Editing a nanobody against a Bacillaceae NUDIX protein

The target, a NUDIX domain-containing protein from Bacillaceae: MKNPFHHLARAVFINENKILLAQAKGDTNTFLPGGHVEFGESANETLKREIQEEMGIDCAPDHFLGLIEHKWEKKGILHCEINQLFEVKSSELSLDINPPSCEPHLSFFGVV

The starting nanobody: QVQLVESGGGLVQAGGSLRLSCAASGYTSSIILRGWFRQAPGKEREGVAAMLIANDRTLYADSVKGRFTISRDKGKNTVYLQMDSLKPEDTATYYCAAWAFAPGPKGTYHWGQGTQVTVSS

A model of the two together, with the target as the first chain:
Amino acid sequence: MKNPFHHLARAVFINENKILLAQAKGDTNTFLPGGHVEFGESANETLKREIQEEMGIDCAPDHFLGLIEHKWEKKGILHCEINQLFEVKSSELSLDINPPSCEPHLSFFGVV
Amino acid sequence: QVQLVESGGGLVQAGGSLRLSCAASGYTSSIILRGWFRQAPGKEREGVAAMLIANDRTLYADSVKGRFTISRDKGKNTVYLQMDSLKPEDTATYYCAAWAFAPGPKGTYHWGQGTQVTVSS
């Protein structure tokens, strides 16, 4: 029996020698901004949509960095995913201070 | 699931050089960043250098640019920190780190035990 596959796009923002990470509030784990590629979207379109939803900013996907396979288990179900990673730029983002979040359960911050 | 082991620390005179190594073992396929942090007594841990594994792009803290170089041996799953022109203010415990793009049972960051670097004037 096959388990669900997920197709995601993830953004690597590098600015002023920092990389942008996201973290769910109350959690110690961090992840790259982004999300599921929706039916009919390219990965670039996904990143523009997700970054706008999460942070309220426009972005420009740039270099494709590759695909990362990942698997995890939740409630006895194995999930497998492919993640398309892109370097992403935005003139609206500075990592000198933590950027605002448009999703109240998430925070965003730069890390050297 | 992922283990990181640092080596190469020690005592060195100001102006000298050291090379730190960080070998990774275990299941490393989700690791997208490898890097180095340091912590001096009484100070917060700070990032020193990082590398995107996909394309070897490097990042450096301003305080170490031009003096430190991060590199890797693709065949040995090992990351290095070459530290040149060392200063007394570089004295710290240096931690190897790896960042996985998605959370796991041990969180997103994986850490080594640390290696001491002491720079005498």

The site combines strands bearing greasy side chains, including target Ile19, Leu21, Leu65, Ile68 and Leu85, with more polar loops around target Asn17 and Thr30. All three of the binder's antigen-binding loops, CDR1, CDR2 and CDR3, reach it. Residues are numbered sequentially along each chain, not by an antibody scheme.

Every structure and outcome here is a computed prediction, with no lab measurement behind it. Each round edits the best design so far, called the parent, and is judged against it.

1. How does Ser30Leu + Thr108Gln change engagement with the target? Prediction: it strengthens engagement. In CDR1, Ser30 only grazes target Ile68 and His70, and the longer, greasier leucine brushes Glu69 too. In CDR3, Thr108 rests against target Asn29 and Thr30, while glutamine just skims Asn29. These light contacts explain little, and neither edit can claim the gain alone. Both enter the parent.

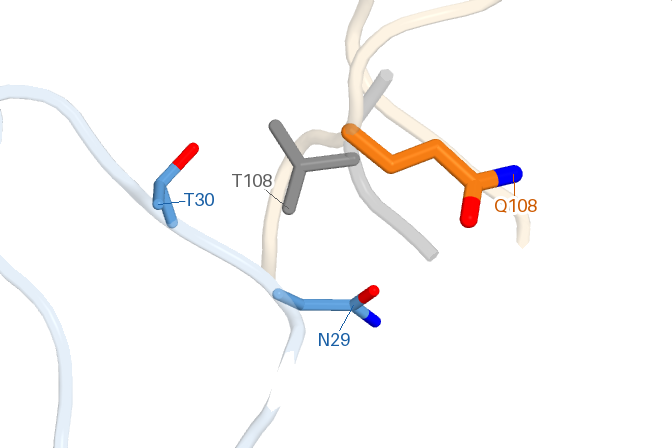
Thr108Gln beside target Asn29 and Thr30, with the old side chain gray, the new one orange and target residues blue. These views use one predicted model apiece and draw its polar contacts as dashes; a bond that most other predictions lack is treated as absent in the text.

2. Should Leu59Tyr worry us or reassure us? Prediction: binding worsens. Leu59, in CDR2, nestles against target Asn17, Lys18 and Ile19. Tyrosine instead meets target Ile14 and hydrogen-bonds to Glu87. The whole pose shifts, and binder Trp99 loses its hydrogen bond to target Thr30. The long, flat ring seems a poor match for leucine's seat, so leucine stays.

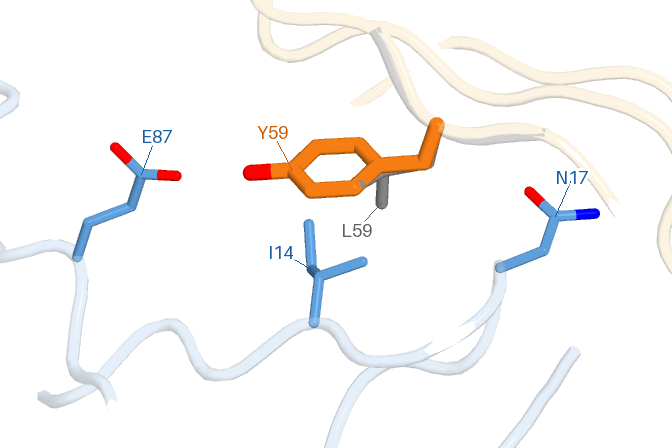
Leu59Tyr with target Ile14, Asn17 and Glu87, the old binder laid onto the new pose.

3. Is Arg57Phe an asset or a liability? Prediction: it's a liability. Arg57, in CDR2, lies against target Ile14 and forms a salt bridge with Glu87. Phenylalanine keeps only the Ile14 contact, and binder Leu52 slips off target Val12. A wholly nonpolar ring may sit badly so near an acidic side chain. The parent is unchanged.

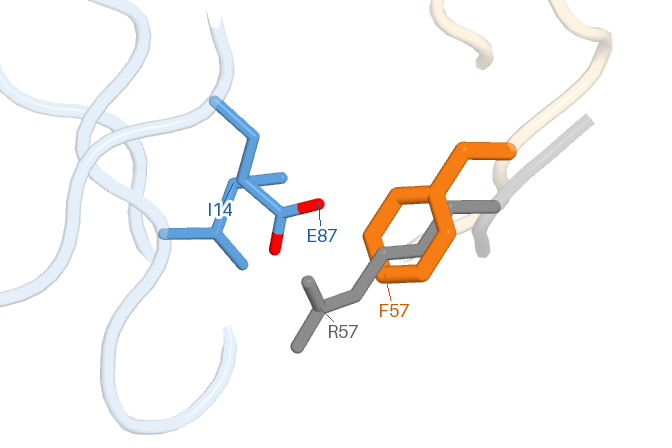
Arg57Phe near target Ile14 and Glu87.

4. Is Leu33Val + Gly107Asp a favourable change? Prediction: no, strongly unfavourable. In the parent, CDR1's Leu33 touches target Ile19, and CDR3's Gly107 makes a backbone-to-backbone hydrogen bond with target Thr30. The variant cannot be placed reliably on the target. Valine shortens the reach and aspartate adds charge at a close approach, so either could be responsible. Neither is kept.

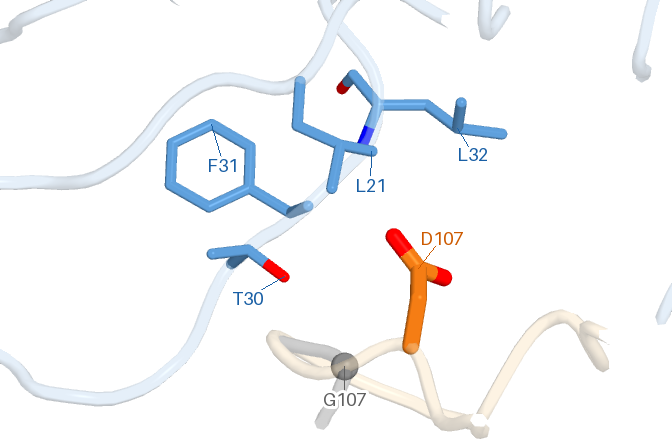
Gly107Asp with target Leu21, Thr30, Phe31 and Leu32.

5. Does Ser29Ile + Ile32Tyr represent an improvement? Prediction: no, a large regression. Both sit in CDR1, where Ser29 skims target Ile68 and Ile32 fits against target Ile68 and Leu85. No dependable binding arrangement emerges. Two larger side chains may crowd this greasy patch, though their effects cannot be separated. The parent stands.

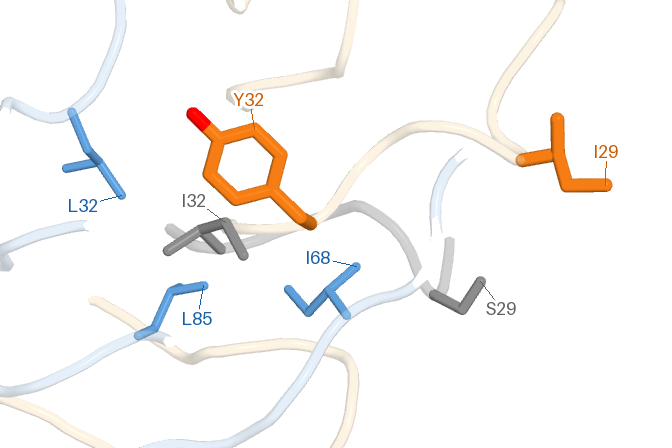
Ser29Ile + Ile32Tyr near target Leu32, Ile68 and Leu85.

6. What does Arg57His do to engagement? Prediction: it strengthens it. Histidine keeps arginine's contact with target Ile14 and gives up the salt bridge to Glu87, so that bridge is dispensable. The contacts don't explain the gain, but a compact ring with polar nitrogens may suit this partly polar spot better than phenylalanine does. His57 joins the parent.

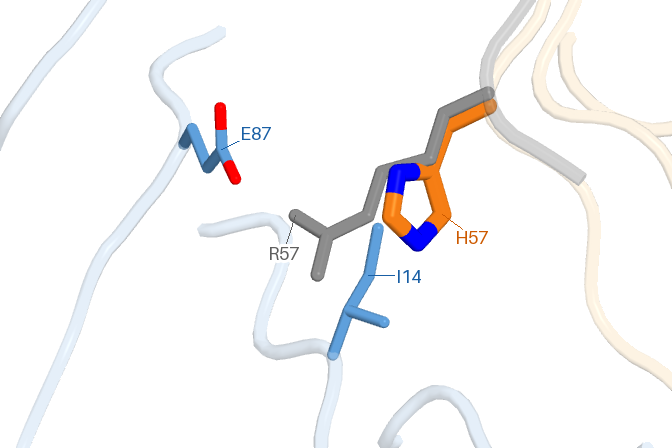
Arg57His near target Ile14 and Glu87.

7. Is Lys106Arg + Gly107Phe cause for concern or for confidence? Prediction: binding gets much worse. Lys106, in CDR3, forms a salt bridge with target Asp27 and leans on Asn29 and Phe31, of which arginine keeps only Asn29. Phe107 preserves the backbone bond to target Thr30 and adds packing on Arg10, Thr30, Phe31 and Leu32. The lost bridge, strain from replacing glycine, or both may outweigh that packing. Both edits are dropped.

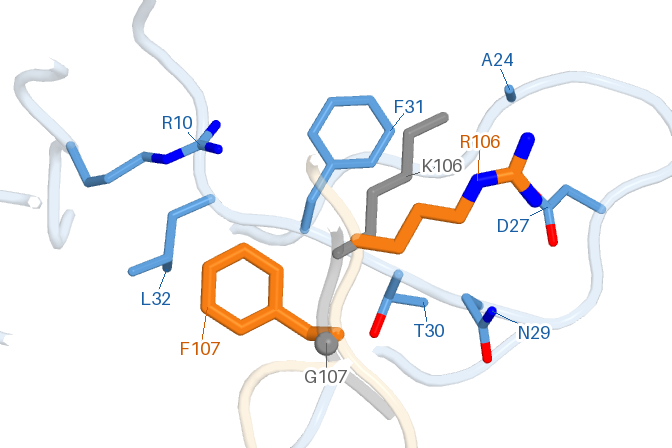
Lys106Arg + Gly107Phe with target Arg10, Asp27, Asn29, Thr30, Phe31 and Leu32.

8. Does His57Met + Gly107Asn help binding, or is it a liability? Prediction: it's a serious liability. The parent's His57 touches target Ile14 and its Gly107 bonds to the Thr30 backbone, but the variant has no trustworthy pose to compare. Every pair replacing Gly107 so far fares badly, which casts suspicion on that position without clearing methionine. The parent stays.

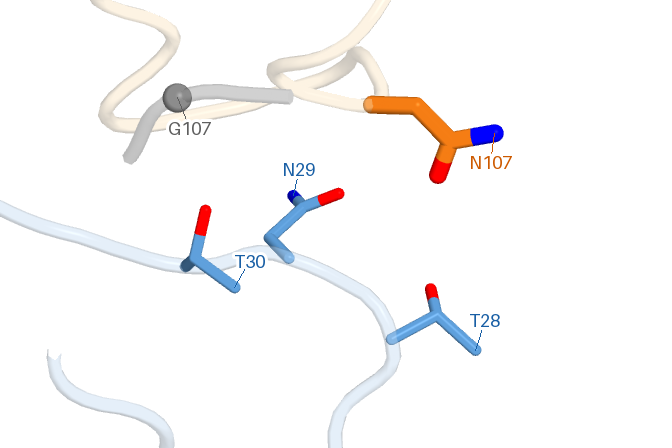
Gly107Asn near target Thr28, Asn29 and Thr30, the variant laid onto the parent's pose.

9. Would Leu30Ser count as favourable? Prediction: no, unfavourable. Leucine brushes target Ile68, Glu69 and His70, whereas the original serine makes no lasting contact. Binder Ile32 also leaves target Leu85 and binder Pro105 leaves target Trp72, despite new hydrogen bonds from CDR2 to target Glu87. This lone reversal suggests that leucine contributes to round 1's gain, perhaps by steadying its neighbours. Leu30 remains.

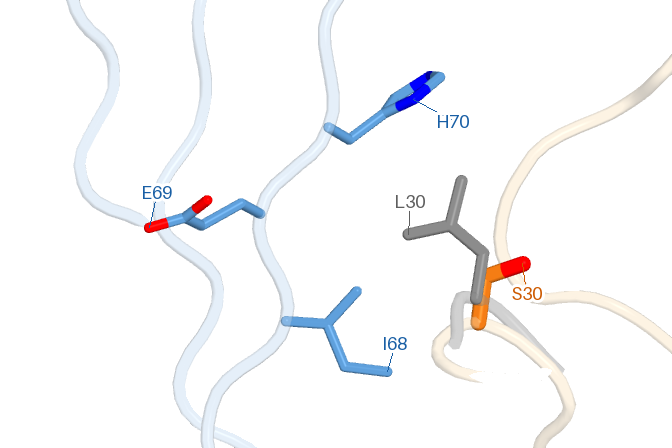
Leu30Ser beside target Ile68, Glu69 and His70.

10. Is the Pro105Phe variant an improvement? Prediction: yes, a large one. Proline, in CDR3, touches only target Trp72. Phenylalanine keeps that contact and reaches target His6, Leu8 and His36, while its backbone hydrogen-bonds to Arg10. The ring probably fills an aromatic, greasy hollow that proline leaves open. Over in CDR2, Leu52 and Leu59 gain contact with target Ile14, and His57 bonds to the Asn15 backbone. Phe105 is carried forward.

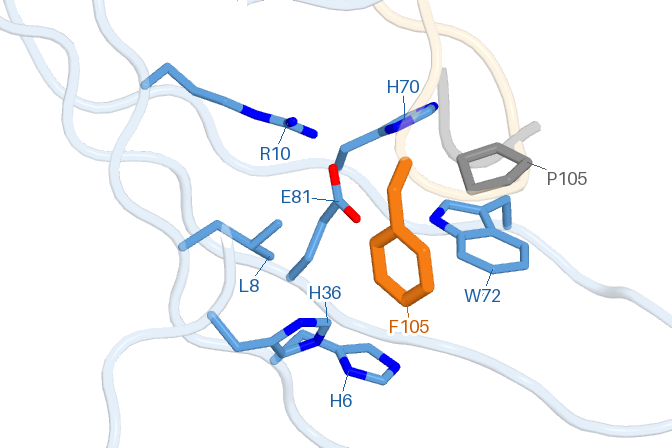
Pro105Phe among target His6, Leu8, Arg10, His36 and Trp72.

11. How does Pro103Glu affect engagement? Prediction: it leaves engagement about the same. Either side chain at this CDR3 position rests on target Trp72, and binder Ala102 picks up a backbone hydrogen bond to target His70. Glutamate's carbon stem can presumably stand in for the proline ring. The parent keeps proline.

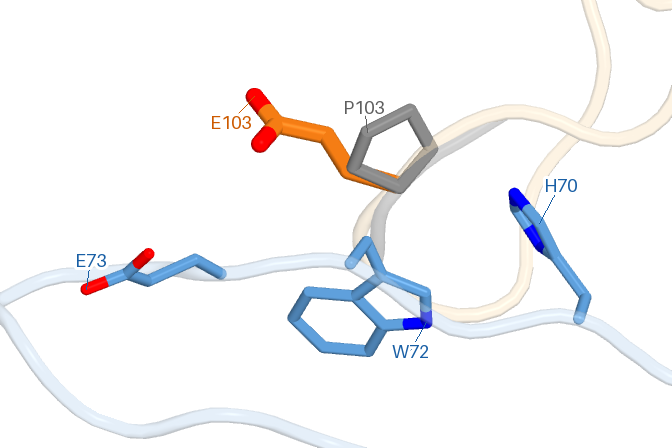
Pro103Glu near target His70, Trp72 and Glu73.

12. Should we welcome Leu30Asn + His57Arg or be wary of it? Prediction: it seems to leave binding alone. Asparagine touches target His70, as leucine now does. Arginine keeps target Ile14 and trades the bond to the Asn15 backbone for the Glu87 salt bridge. Both positions appear to have some latitude, although opposing effects could be cancelling. Neither edit is adopted.

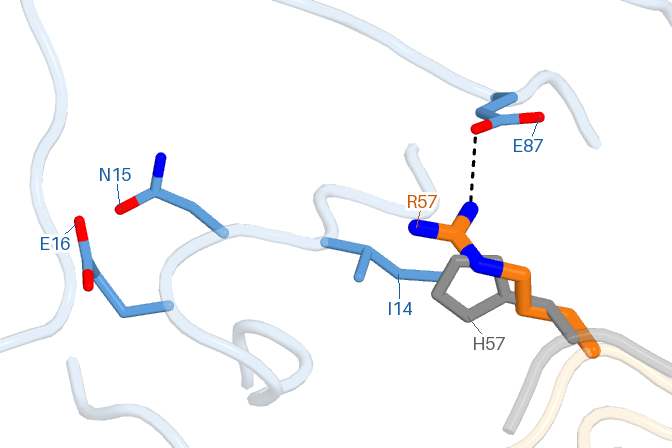
His57Arg with target Ile14, Asn15, Glu16 and Glu87.

13. Is Gly107Ser a benefit or a liability? Prediction: it's a major liability. Serine keeps the backbone bond to target Thr30 and even adds one from its hydroxyl. Yet in and beside CDR2, His57 loses target Asn15, and Leu59 and Tyr60 lose target Glu16. With the position finally tested alone, a plausible reading is that CDR3 needs glycine's backbone freedom or tiny size to seat the binder. Glycine stays.

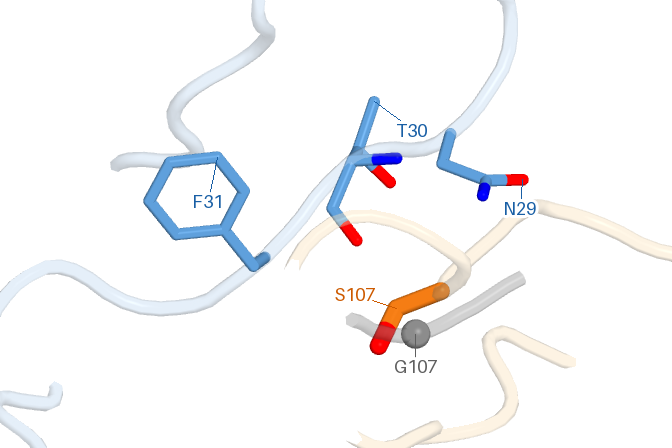
Gly107Ser beside target Asn29, Thr30 and Phe31.

14. Is Leu59Trp favourable for binding? Prediction: no, highly unfavourable. Leucine now lies among target Ile14, Glu16, Asn17, Lys18, Ile19 and Val112. Tryptophan bonds to the target's Asn15 backbone but gives up Glu16, Lys18 and Val112, while binder His57 and Tyr60 lose their bonds to Asn15 and Glu16. As with tyrosine, a bulky ring seems to disturb the fit. It is discarded.

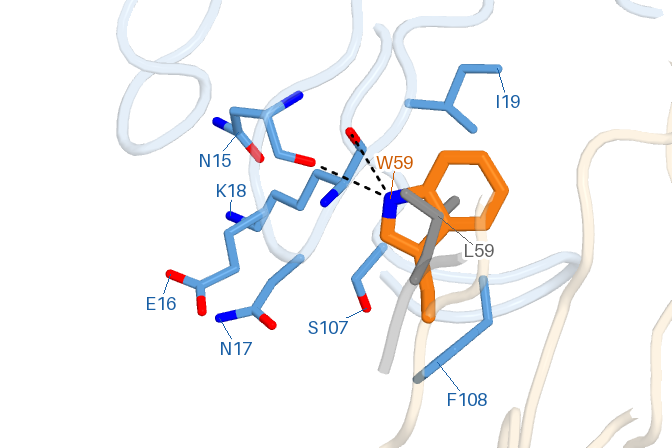
Leu59Trp against target Asn15, Glu16, Asn17, Lys18 and Ile19.

15. Does Ala50Arg mark an improvement? Prediction: no, a steep regression. Ala50, in CDR2, only just reaches target Val112, and with arginine no convincing pose is found. A long, charged side chain probably lacks room beside this nonpolar residue, so a light contact need not mean free space. Alanine is retained.

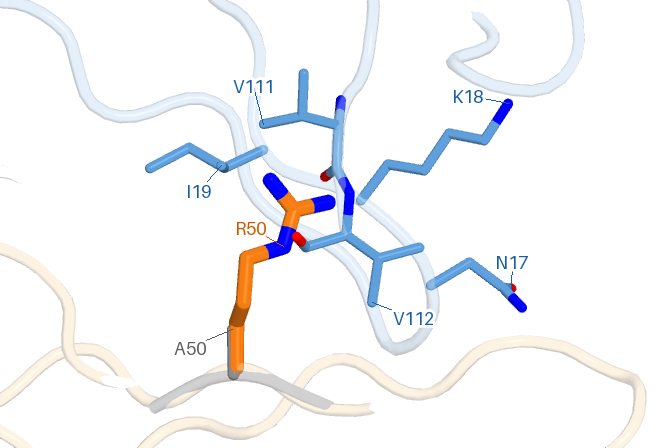
Ala50Arg near target Ile19, Val111 and Val112, the variant laid onto the parent's pose.

16. How does Pro103Glu + Phe105Pro alter engagement? Prediction: it greatly weakens it. Glu103 only grazes target Trp72 and Lys74. Pro105 gives up phenylalanine's packing and backbone bond, merely skimming target Leu8, Arg10, Phe31 and Glu81. Since Pro103Glu alone is neutral in round 11, the loss points to removing Phe105. The parent holds.

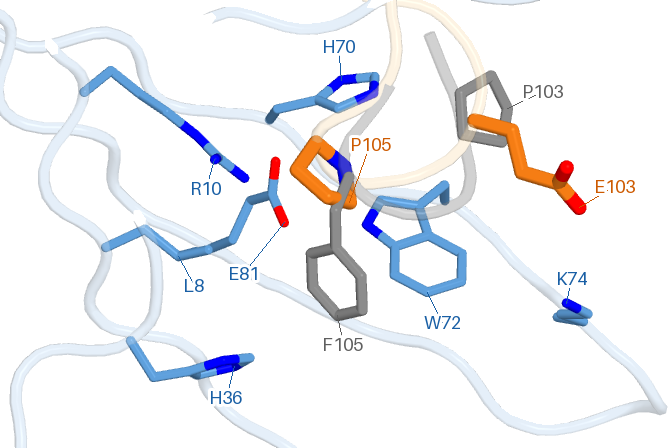
Pro103Glu + Phe105Pro with target Leu8, Arg10, His36, Trp72, Lys74 and Glu81.

17. Is Tyr109Ala something to fear or to welcome? Prediction: binding worsens sharply. Tyr109, in CDR3, lightly touches target Leu21, Val111 and Val112, and alanine holds on to none of them. Binder Leu52 and Leu59 also lose target Ile14, and binder His57 loses Asn15. Such a large effect from slight contacts suggests that the ring supports the binder's own shape. Tyrosine stays.

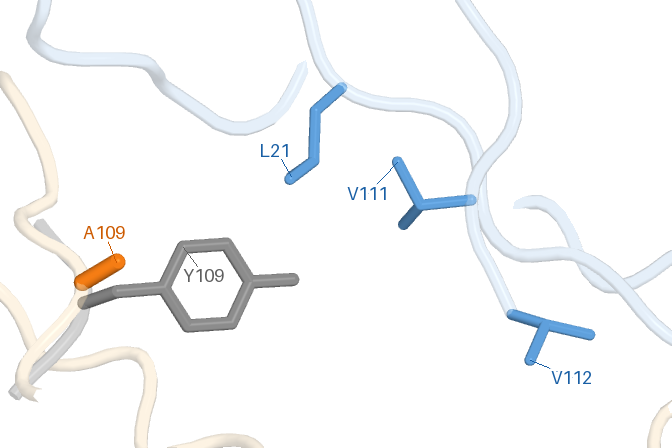
Tyr109Ala near target Leu21, Val111 and Val112.

18. Does Leu52Pro aid binding or hinder it? Prediction: it's a severe liability. Leu52, in CDR2, presses against target Ile14, and the proline variant finds no reliable placement. Proline has less reach, lacks a backbone NH and restricts the chain, so it may distort CDR2. Leucine is kept.

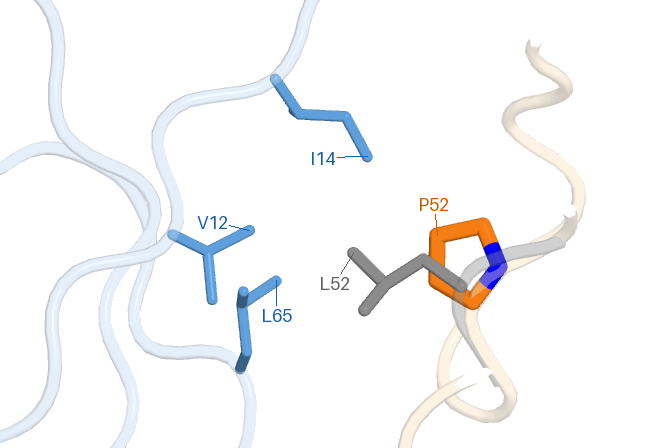
Leu52Pro near target Val12, Ile14 and Leu65, the variant laid onto the parent's pose.

19. Would Leu59Ser be a favourable change? Prediction: no, very unfavourable. Of leucine's broad seat, from target Ile14 to Ile19 and across to Val112, serine retains only Asn17, whose backbone it hydrogen-bonds. Binder His57 and Tyr60 lose their bonds to target Asn15 and Glu16. Serine appears too small and polar here, just as the aromatics appear too bulky. The parent is unchanged.

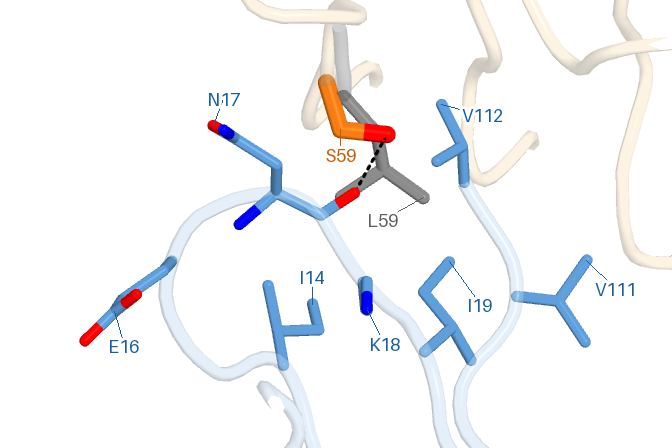
Leu59Ser with target Ile14, Glu16, Asn17, Lys18, Ile19 and Val112.

The best design is the one from round 10, carrying Ser30Leu + Arg57His + Pro105Phe + Thr108Gln. It has a confidently modelled interface and is predicted to bind far better than the start.

Its sequence: QVQLVESGGGLVQAGGSLRLSCAASGYTSLIILRGWFRQAPGKEREGVAAMLIANDHTLYADSVKGRFTISRDKGKNTVYLQMDSLKPEDTATYYCAAWAFAPGFKGQYHWGQGTQVTVSS

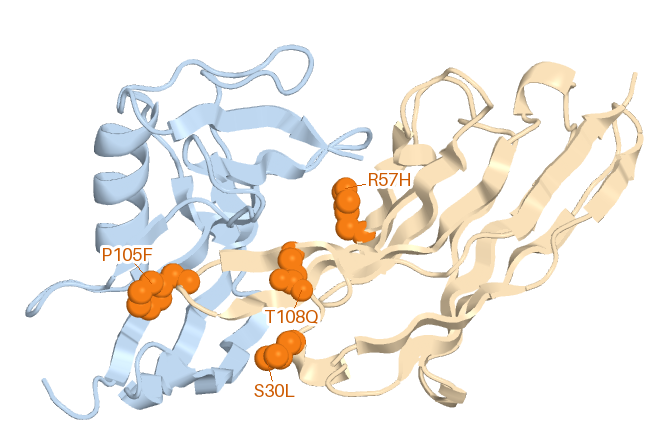
The final complex, with the target pale blue, the binder pale orange and side chains that differ from the start as orange spheres.

So what does this target want? In CDR3, the predictions favour phenylalanine at 105, among target His6, Leu8, His36 and Trp72, and glycine at 107, against the Thr30 backbone. Around them, binder Trp99 covers target Leu21, Phe31 and Leu32, binder Phe101 covers target Ile68 and Leu85, and binder Lys106 pairs with target Asp27, though none of these three is tested alone. Position 109 prefers tyrosine to alanine, while 103 accepts proline or glutamate.

In CDR2, they favour medium-sized greasy leucines at 52 and 59 beside target Ile14, a small alanine at 50, and a ring with polar atoms at 57, where arginine may also serve. Just beyond, binder Tyr60, Asp62 and Lys65 make polar contacts with the target's Glu16–Asn17 loop. In CDR1, Ile32 and Leu33 meet greasy strand residues, and leucine at 30 does better than serine.

The predictions argue against replacing Gly107, putting aromatics or serine at 59, placing arginine at 50, or introducing proline at 52 or 105. They also warn against trusting an added hydrogen bond when it comes at the cost of the surrounding fit.